Target, a CdiI immunity protein domain-containing protein from Curtobacterium: MPDDVSPVDLVDLESLTKQYPHSWTLMGAYCTVDWRDEYETAERLYDDAFGRMNRGELEEIDAELGGIAAEYPTDDAIERLLDTIGTGLDPSLDTGRTPVQWLGDLRRHVRGLIDARDA

Starting binder, a 70-residue minibinder: PTFIERGAEVFIKAMRKYIAKADPKDPEVRKGLRIMKRRAEILLSNNPDLPEELKEGLRKGIAEIERLLS

Computed backbone of the complex, before any changes:
């Protein structure tokens, strides 16, 4: 059933969410269909999501984002990843960046928070 | 709470709001309902140690979505 994506998507999504649990929580759980009702910008969403993470959790999501960048190194690969997640966030619409640029920006944001925790 | 527990709380609130205003005859709304049900199912499957209150919120959301899509 090509129109019934549930069994195939659930298998792929479950594997993804076990490999990258913090990244999926950000993109799948925080970035819901209507996330813009709660957050004026993607950056405000990041502030809420990351603001309560301890250093260990930030280090885990940084490692996950690095793994994602390595496994999905092109715009098309990242678009397919985001489609699999079913995220409400669109890098072009919400940040003005290509998917590759957006992922790099997100990693830099997380690393900036890690550095700030040290300060 | 852990980041994943906070994510589940945020998701449950968003799912409840979406269900409350959903027109199940609208194809885009039906697609959104299927996405939210899938996410709730994966949150439950991957996180058996979630507090029971959060698991119950996820289960209730799934049941309501199933009713709307039936």
């Amino acid at each position: 059933m090509p129109d019934d994506v549930s069994p195939v998507d659930l298998v792929d999504l479950e594997s993804l969410t076990k490999q990258y649990p913090h990244s999926w929580t950000l993109m799948g759980a925080y970035c819901t269909v209507d996330w813009r009702d709660e957050y004026e910008t993607a950056e405000r969403l990041y502030d809420d999501a990351f603001g309560r993470m301890n250093r260990g959790e930030l280090e885990e999501i940084d490692a996950e984002l690095g793994g994602i960048a390595a496994e999905y190194p092109t715009d098309d690969a990242i678009e397919r990843l985001l489609d699999t997640i079913g995220t409400g966030l669109d890098p072009s619409l919400d940040t003005g960046r290509t998917p590759v640029q957006w992922l790099g920006d997100l990693r830099r944001h997380v690393r900036g928070l890690i550095d700030a925790r040290d300060a | 709470p852990t980041f994943i527990e906070r994510g589940a709380e945020v998701f449950i609130k968003a799912m409840r709001k979406y269900i409350a205003k959903a027109d199940p005859k609208d194809p885009e709304v039906r697609k959104g309902l299927r996405i939210m049900k899938r996410r709730a199912e994966i949150l439950l499957s991957n996180n058996p140690d979630l507090p029971e209150e959060l698991k119950e919120g996820l289960r209730k959301g799934i049941a309501e979505i199933e009713r709307l899509l039936s």

The site is mostly helical. The binder's first helix runs from a target pocket around Leu26, Tyr30 and Met53 toward a loop carrying Thr32, Val33 and Asp34, while its second lies against target Leu13, Thr17 and Trp24. All structures and outcomes here are model predictions, untested by experiment.

Each round modifies the parent sequence, the best design so far. Swaps are always in the binder, and the partners they touch belong to the target.

## Round 1

Phe3 fills the target pocket, Ile4 grazes Pro21 and Thr25, and Arg38 brushes Leu13. What does F3I+I4F+R38I do?

Predicted binding is about the same, so the parent stays. Ile3 keeps only target Met53, but Phe4 settles against Pro21, His22 and Thr25, and Ile38 reaches Val5. The new packing may offset the emptier pocket.

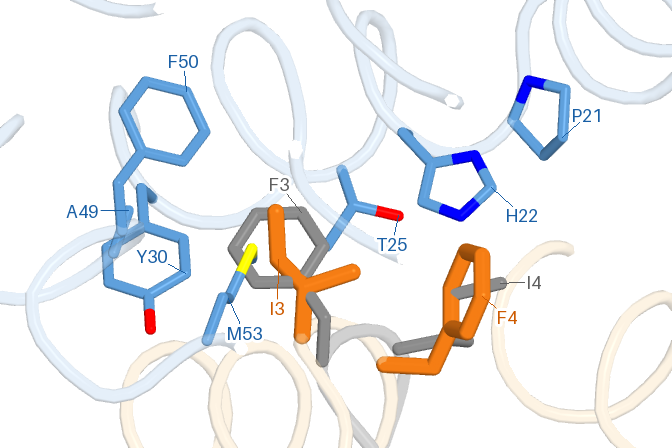
F3I+I4F near target His22, Thr25 and Met53, with old side chains gray, new ones orange and target residues blue. Only one of the repeated predictions is pictured each time, with dashes for its possible hydrogen bonds; the description keeps to bonds found in a majority of the models.

## Round 2

How does I4L+G7S+Y18N fare, given that Ile4 and Gly7 only skim the target near Thr25, while Tyr18 rests on Val33 and Asp34?

It ties in silico and is set aside. Leu4 remains peripheral, Ser7 meets target Tyr30, and Asn18 trades packing for a hydrogen bond to Asp34, apparently an even exchange overall.

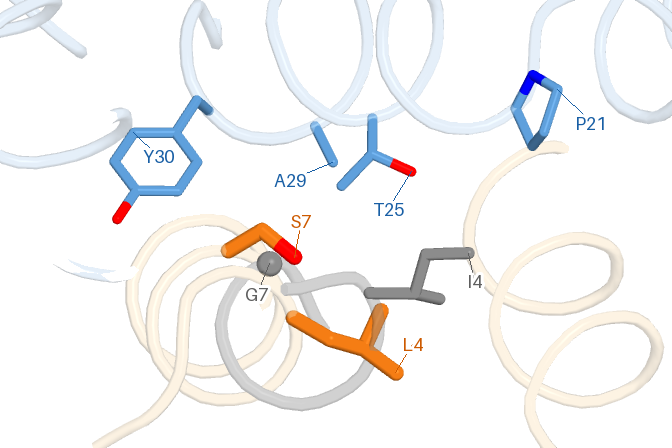
G7S+I4L beside target Thr25, Ala29 and Tyr30.

## Round 3

Phe11 lies on target Ala29 and Thr32, Tyr18 on Val33 and Asp34, and Arg38 just reaches Leu13. Does F11L+Y18F+R38K matter?

Predicted binding hardly moves, and the parent is retained. Leu11 loosens its contacts, while Phe18 and Lys38 mimic their predecessors. The ring at 11 and the hydroxyl at 18 look dispensable.

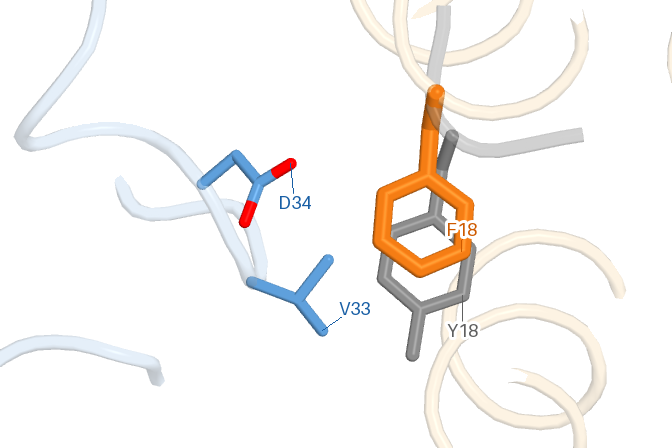
Y18F beside target Val33 and Asp34.

## Round 4

Ala14 touches target Thr32, Ile35 grazes Gly86, and Arg39 lies on Trp24 while hydrogen-bonding to the Gly28 and Gly86 backbones. What follows from A14R+I35R+R39D?

The set is predicted to improve binding and becomes the parent sequence. Arg14 extends along target Thr32, Trp35 and Glu38. Arg35 takes over the backbone bonds, leaving Asp39 against Trp24. Adding contacts while preserving those bonds may explain the gain, though no single swap can be credited.

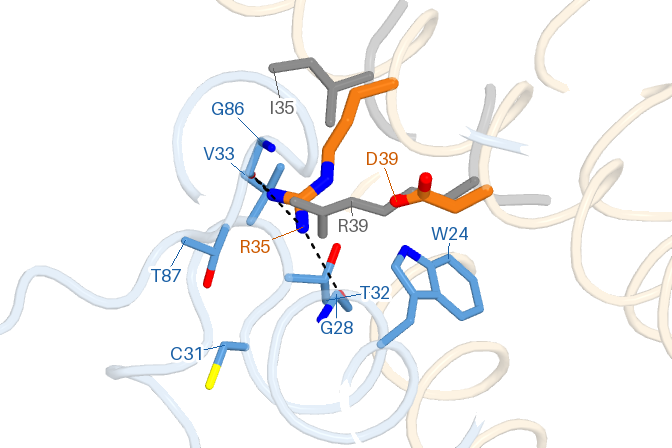
R39D+I35R near target Trp24, Gly28 and Gly86.

## Round 5

Arg38 now touches target Leu13, Asp39 touches Trp24, Ile42 spans both plus Thr17, and Asn46 hydrogen-bonds to Thr17. How does R38K+D39R+I42A+N46Q compare?

It underperforms badly in silico and is dropped. Arg39 regains backbone bonds, but Lys38 shifts to target Leu10, Ala42 keeps only Trp24, and Gln46 loses the hydrogen bond. Stripping cover from this hydrophobic patch is a plausible cost.

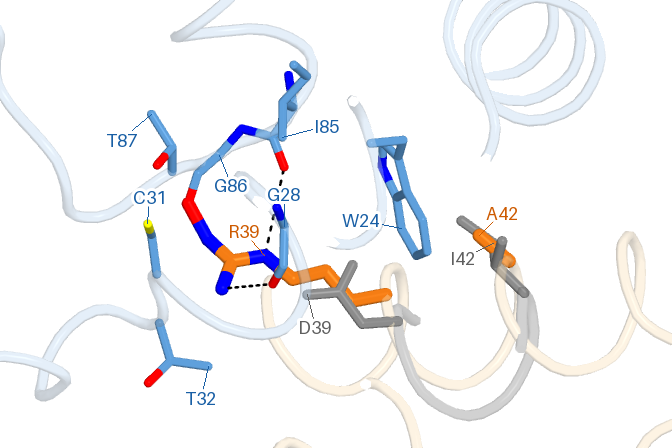
D39R+I42A near target Trp24, Gly28 and Gly86.

## Round 6

What about V10Q+R35K+D39P, where Val10 contacts target Tyr30, Arg35 bonds to the Gly28 and Gly86 backbones, and Asp39 meets Trp24?

These swaps are predicted to diminish binding and are discarded. Gln10 gains hydrogen bonds to target Glu38 and Tyr39, but Lys35 abandons the backbone for Val33, and binder Arg14 and Lys17 lose Glu38. Pro39 still touches Trp24, though proline may strain its helix.

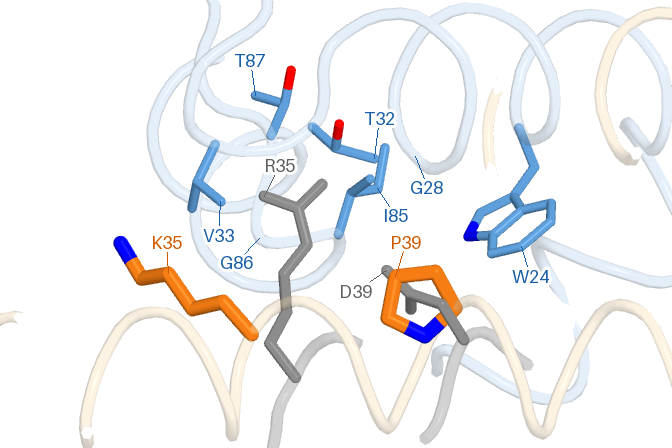
R35K+D39P near target Trp24, Val33 and Gly86.

## Round 7

Lys17 forms a salt bridge with target Glu38, Asp39 sits on Trp24, and Ile42 covers Leu13, Thr17 and Trp24. What does K17E+D39E+I42Q bring?

It is predicted to impair binding severely, so the parent stands. Glu17 loses contact, Glu39 stays on target Trp24, and Gln42 hydrogen-bonds to Thr17. Likely costs are an added negative charge near an acidic surface and a polar amide on a greasy patch.

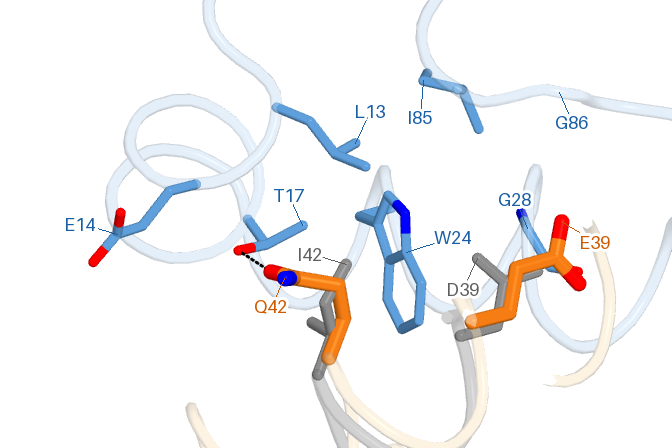
I42Q+D39E near target Leu13, Thr17 and Trp24.

## Round 8

Phe3 occupies the pocket, Arg6 bonds to the target Arg52 backbone despite their like charges, and Arg14 spans Thr32, Trp35 and Glu38. How does F3M+R6P+R14Y perform?

Far below the parent in silico, and it is abandoned. Met3 still fills the pocket, but Pro6 loses the bond and Tyr14 misses target Trp35. Proline may also distort the first helix.

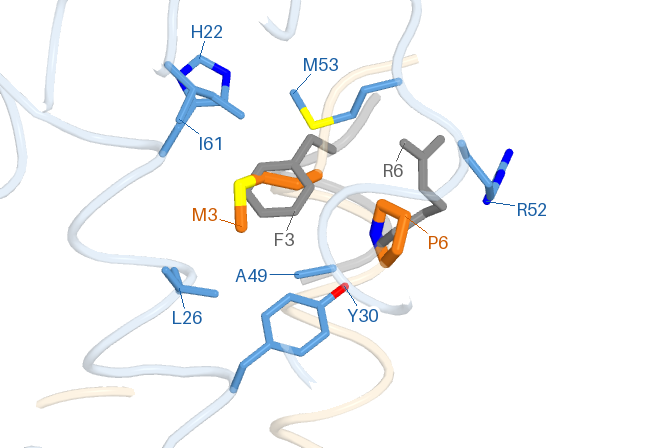
F3M+R6P near target Tyr30, Arg52 and Met53.

## Round 9

Phe11 contacts target Ala29 and Thr32, Leu43 contacts Trp24, and Glu56 has no steady partner. What is the effect of F11L+L43F+E56R?

The trio is predicted to boost binding and is carried forward. Leu11 retreats, Phe43 bridges target Trp24 and Ala29, and Arg56 stays off the interface. Since F11L appeared in a neutral round, the new ring is the likelier contributor, although Arg56 could help through overall charge.

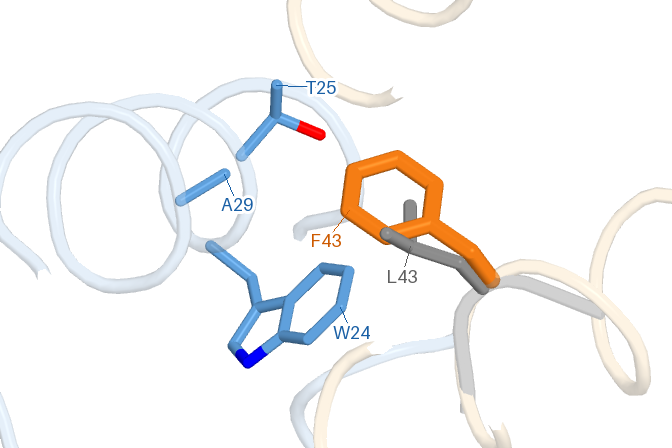
L43F beside target Trp24, Thr25 and Ala29.

## Round 10

Met36 leans on target Val33, while Ser45 and Ser70 lack steady partners. Where does M36Y+S45K+S70Q land?

It underperforms in silico and goes no further. Tyr36 hydrogen-bonds to target Thr32 and Asp34, Lys45 pairs with Glu14, and Gln70 stays free. However, binder Arg14 loses packing and Lys21 loses its Asp34 salt bridge, suggesting that tyrosine crowds its neighbours.

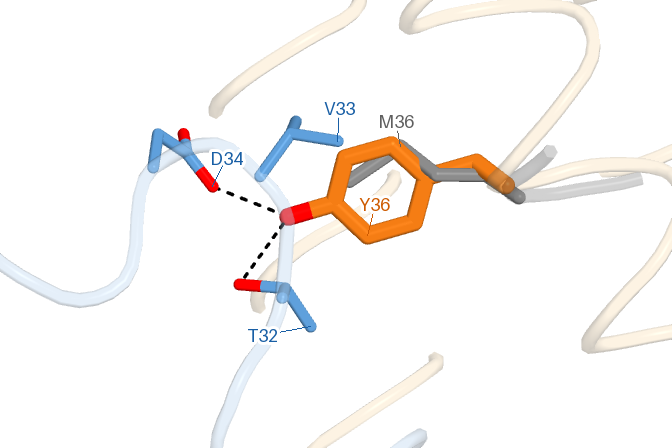
M36Y beside target Thr32, Val33 and Asp34.

## Round 11

Gly32 grazes target Val33, and Ala8, Ser45 and Gly61 make no lasting contact. What happens with A8V+G32I+S45K+G61L?

This design outperforms in silico and becomes the parent sequence. Ile32 packs against target Val33 and Lys45 pairs with Glu14, while binder Arg14 replaces Lys17 in the Glu38 salt bridge. Val8 and Leu61 stay off the target, though replacing glycines may steady the helices. S45K also featured in a loss, so it cannot guarantee a gain.

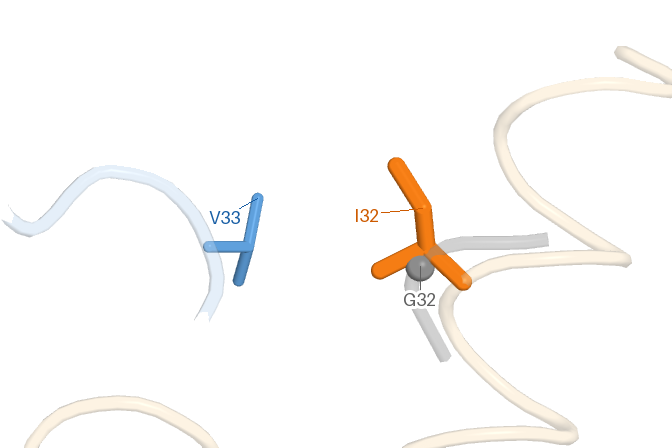
G32I beside target Val33.

## Round 12

Phe3 holds the pocket, Arg14 pairs with target Glu38, and Phe43 covers Trp24, Thr25 and Ala29. How does F3Y+R14N+F43M do?

The combination is predicted to impair binding and is rejected. Tyr3 adds backbone hydrogen bonds, but Asn14 reaches only target Thr32 and Met43 only Trp24. The lost salt bridge and packing probably outweigh the additions.

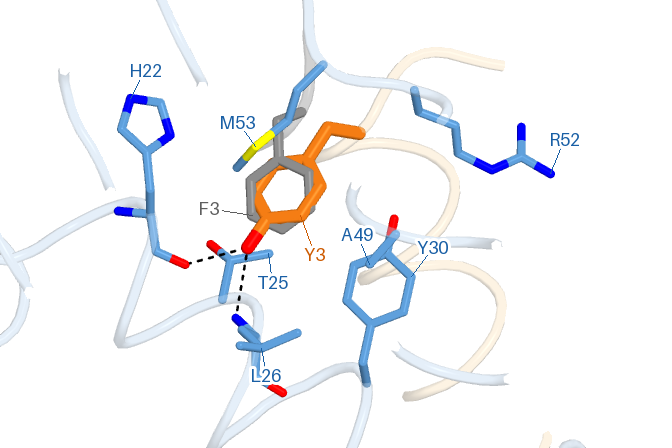
F3Y among target His22, Leu26, Tyr30 and Met53.

## Round 13

Thr2 brushes target Glu57, Arg38 touches Leu13 and now bonds to the Thr84 and Ile85 backbones, and Asn46 bonds to Thr17. What comes of T2A+R38Q+N46S?

It is predicted to diminish binding, leaving the parent in place. Ala2 loses contact, Ser46 keeps its bond, and Gln38 retains only target Leu13. Position 38 tolerated swaps before those backbone bonds formed, so their loss may be what matters now.

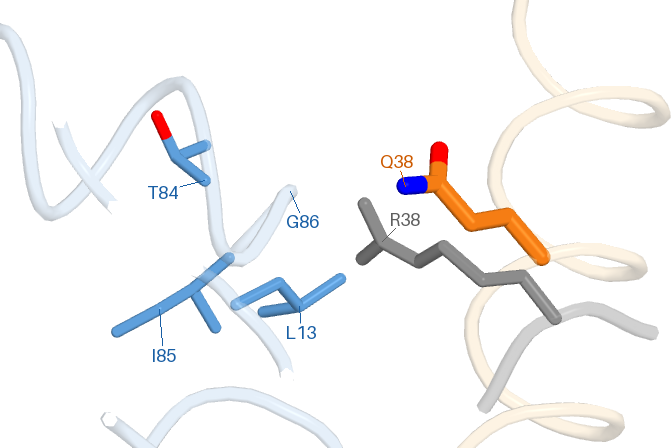
R38Q near target Leu13, Thr84 and Ile85.

## Round 14

Arg6 bonds to the target Arg52 backbone, Arg14 engages Tyr30, Trp35 and Glu38, and Phe43 spans Trp24, Thr25 and Ala29. What does R6F+R14W+F43L yield?

It underperforms by a wide margin in silico and is not kept. Phe6 cannot make the side-chain hydrogen bond, Trp14 turns toward target Val33 and Asp34, and Leu43 keeps only Trp24. Binder Tyr18, Lys21 and Ile32 lose their hold on that loop, perhaps displaced by tryptophan.

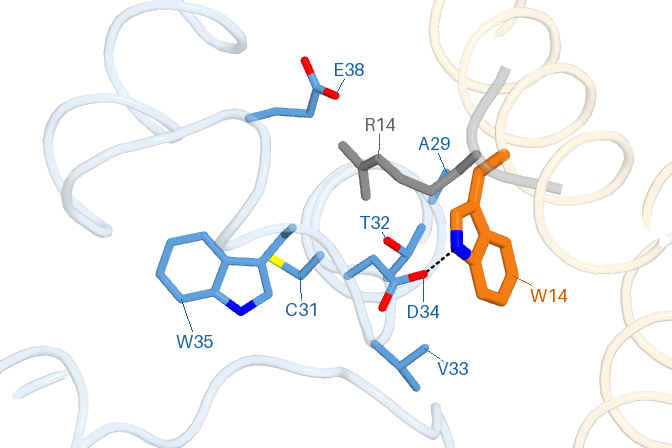
R14W near target Thr32, Val33, Asp34 and Glu38.

## Round 15

Arg35 now merely rests on target Gly86, and Arg16 and Ala63 have no steady partners. Does R16E+R35Q+A63E shift anything?

Predicted binding is essentially unchanged, and the parent remains. Gln35 hydrogen-bonds to the target Gly86 backbone, while both glutamates stay off the interface. Position 35 apparently does not require a positive charge here.

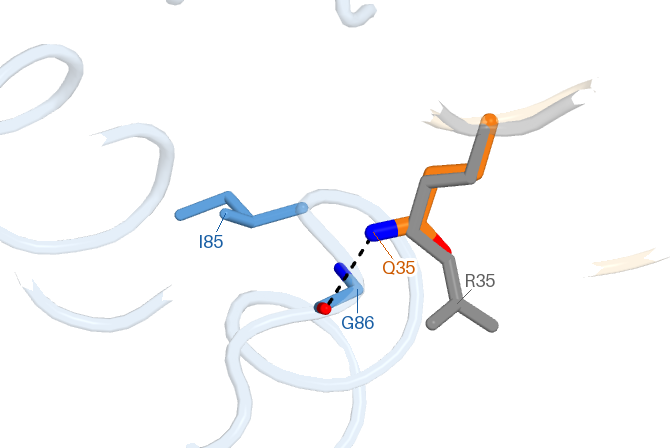
R35Q beside target Ile85 and Gly86.

## Round 16

Thr2 skims target Glu57, Tyr18 lies on Val33, and Asp39 on Trp24. How does T2S+Y18L+D39N compare?

It draws level in silico and is not adopted. Ser2 and Leu18 loosen their contacts, while Asn39 keeps target Trp24 and bonds to the Ile85 backbone. A short side chain seems sufficient at 39, charged or not.

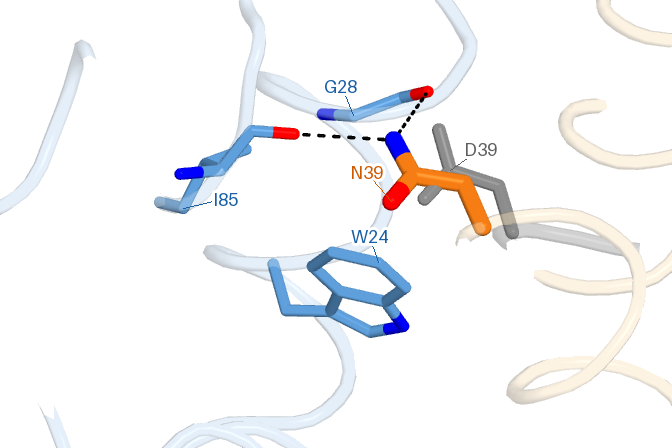
D39N near target Trp24, Gly28 and Ile85.

## The resulting design

The best design comes from round 11 and carries A8V+F11L+A14R+G32I+I35R+R39D+L43F+S45K+E56R+G61L. It far outperforms the start in silico, with a confidently predicted interface.

Final sequence: PTFIERGVEVLIKRMRKYIAKADPKDPEVRKILRRMKRDAEIFLKNNPDLPEELKRGLRKLIAEIERLLS

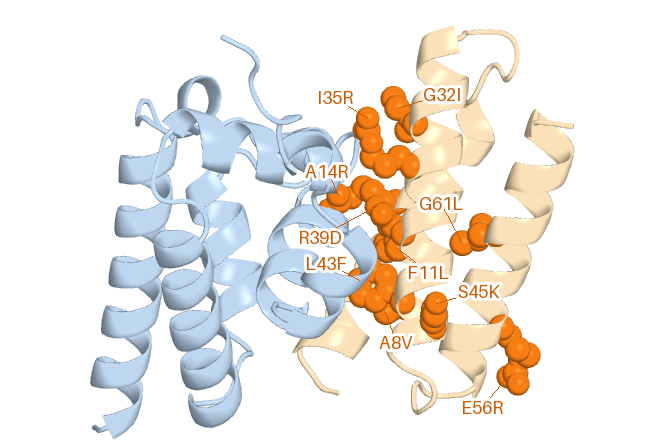
The final complex, with the target pale blue, the binder pale orange and side chains differing from the start as orange spheres.

## What the target wants

Because swaps came in groups, these preferences are inferences. The predictions favor hydrophobic Ile42 and aromatic Phe43 over the target's Leu13, Trp24 and Ala29 surface, with Ile32 and Met36 against Val33. Phe3 fills the pocket around target Tyr30 and Met53, though it is not shown to be essential.

For polar contacts, they favor Arg14 reaching target Glu38, since every replacement accompanied a predicted loss. Arg6 and Arg38 supply hydrogen bonds to the target backbone, Lys45 pairs with Glu14, and Asn46 bonds to Thr17. Binder position 39 suits short Asp or Asn, 35 accepts Arg or Gln, and 18 is permissive.

The predictions disfavor small or polar residues at binder position 42, prolines in the interface helices, and bulky aromatics at 14 or 36, where a new hydrogen bond can come at the expense of neighbouring contacts.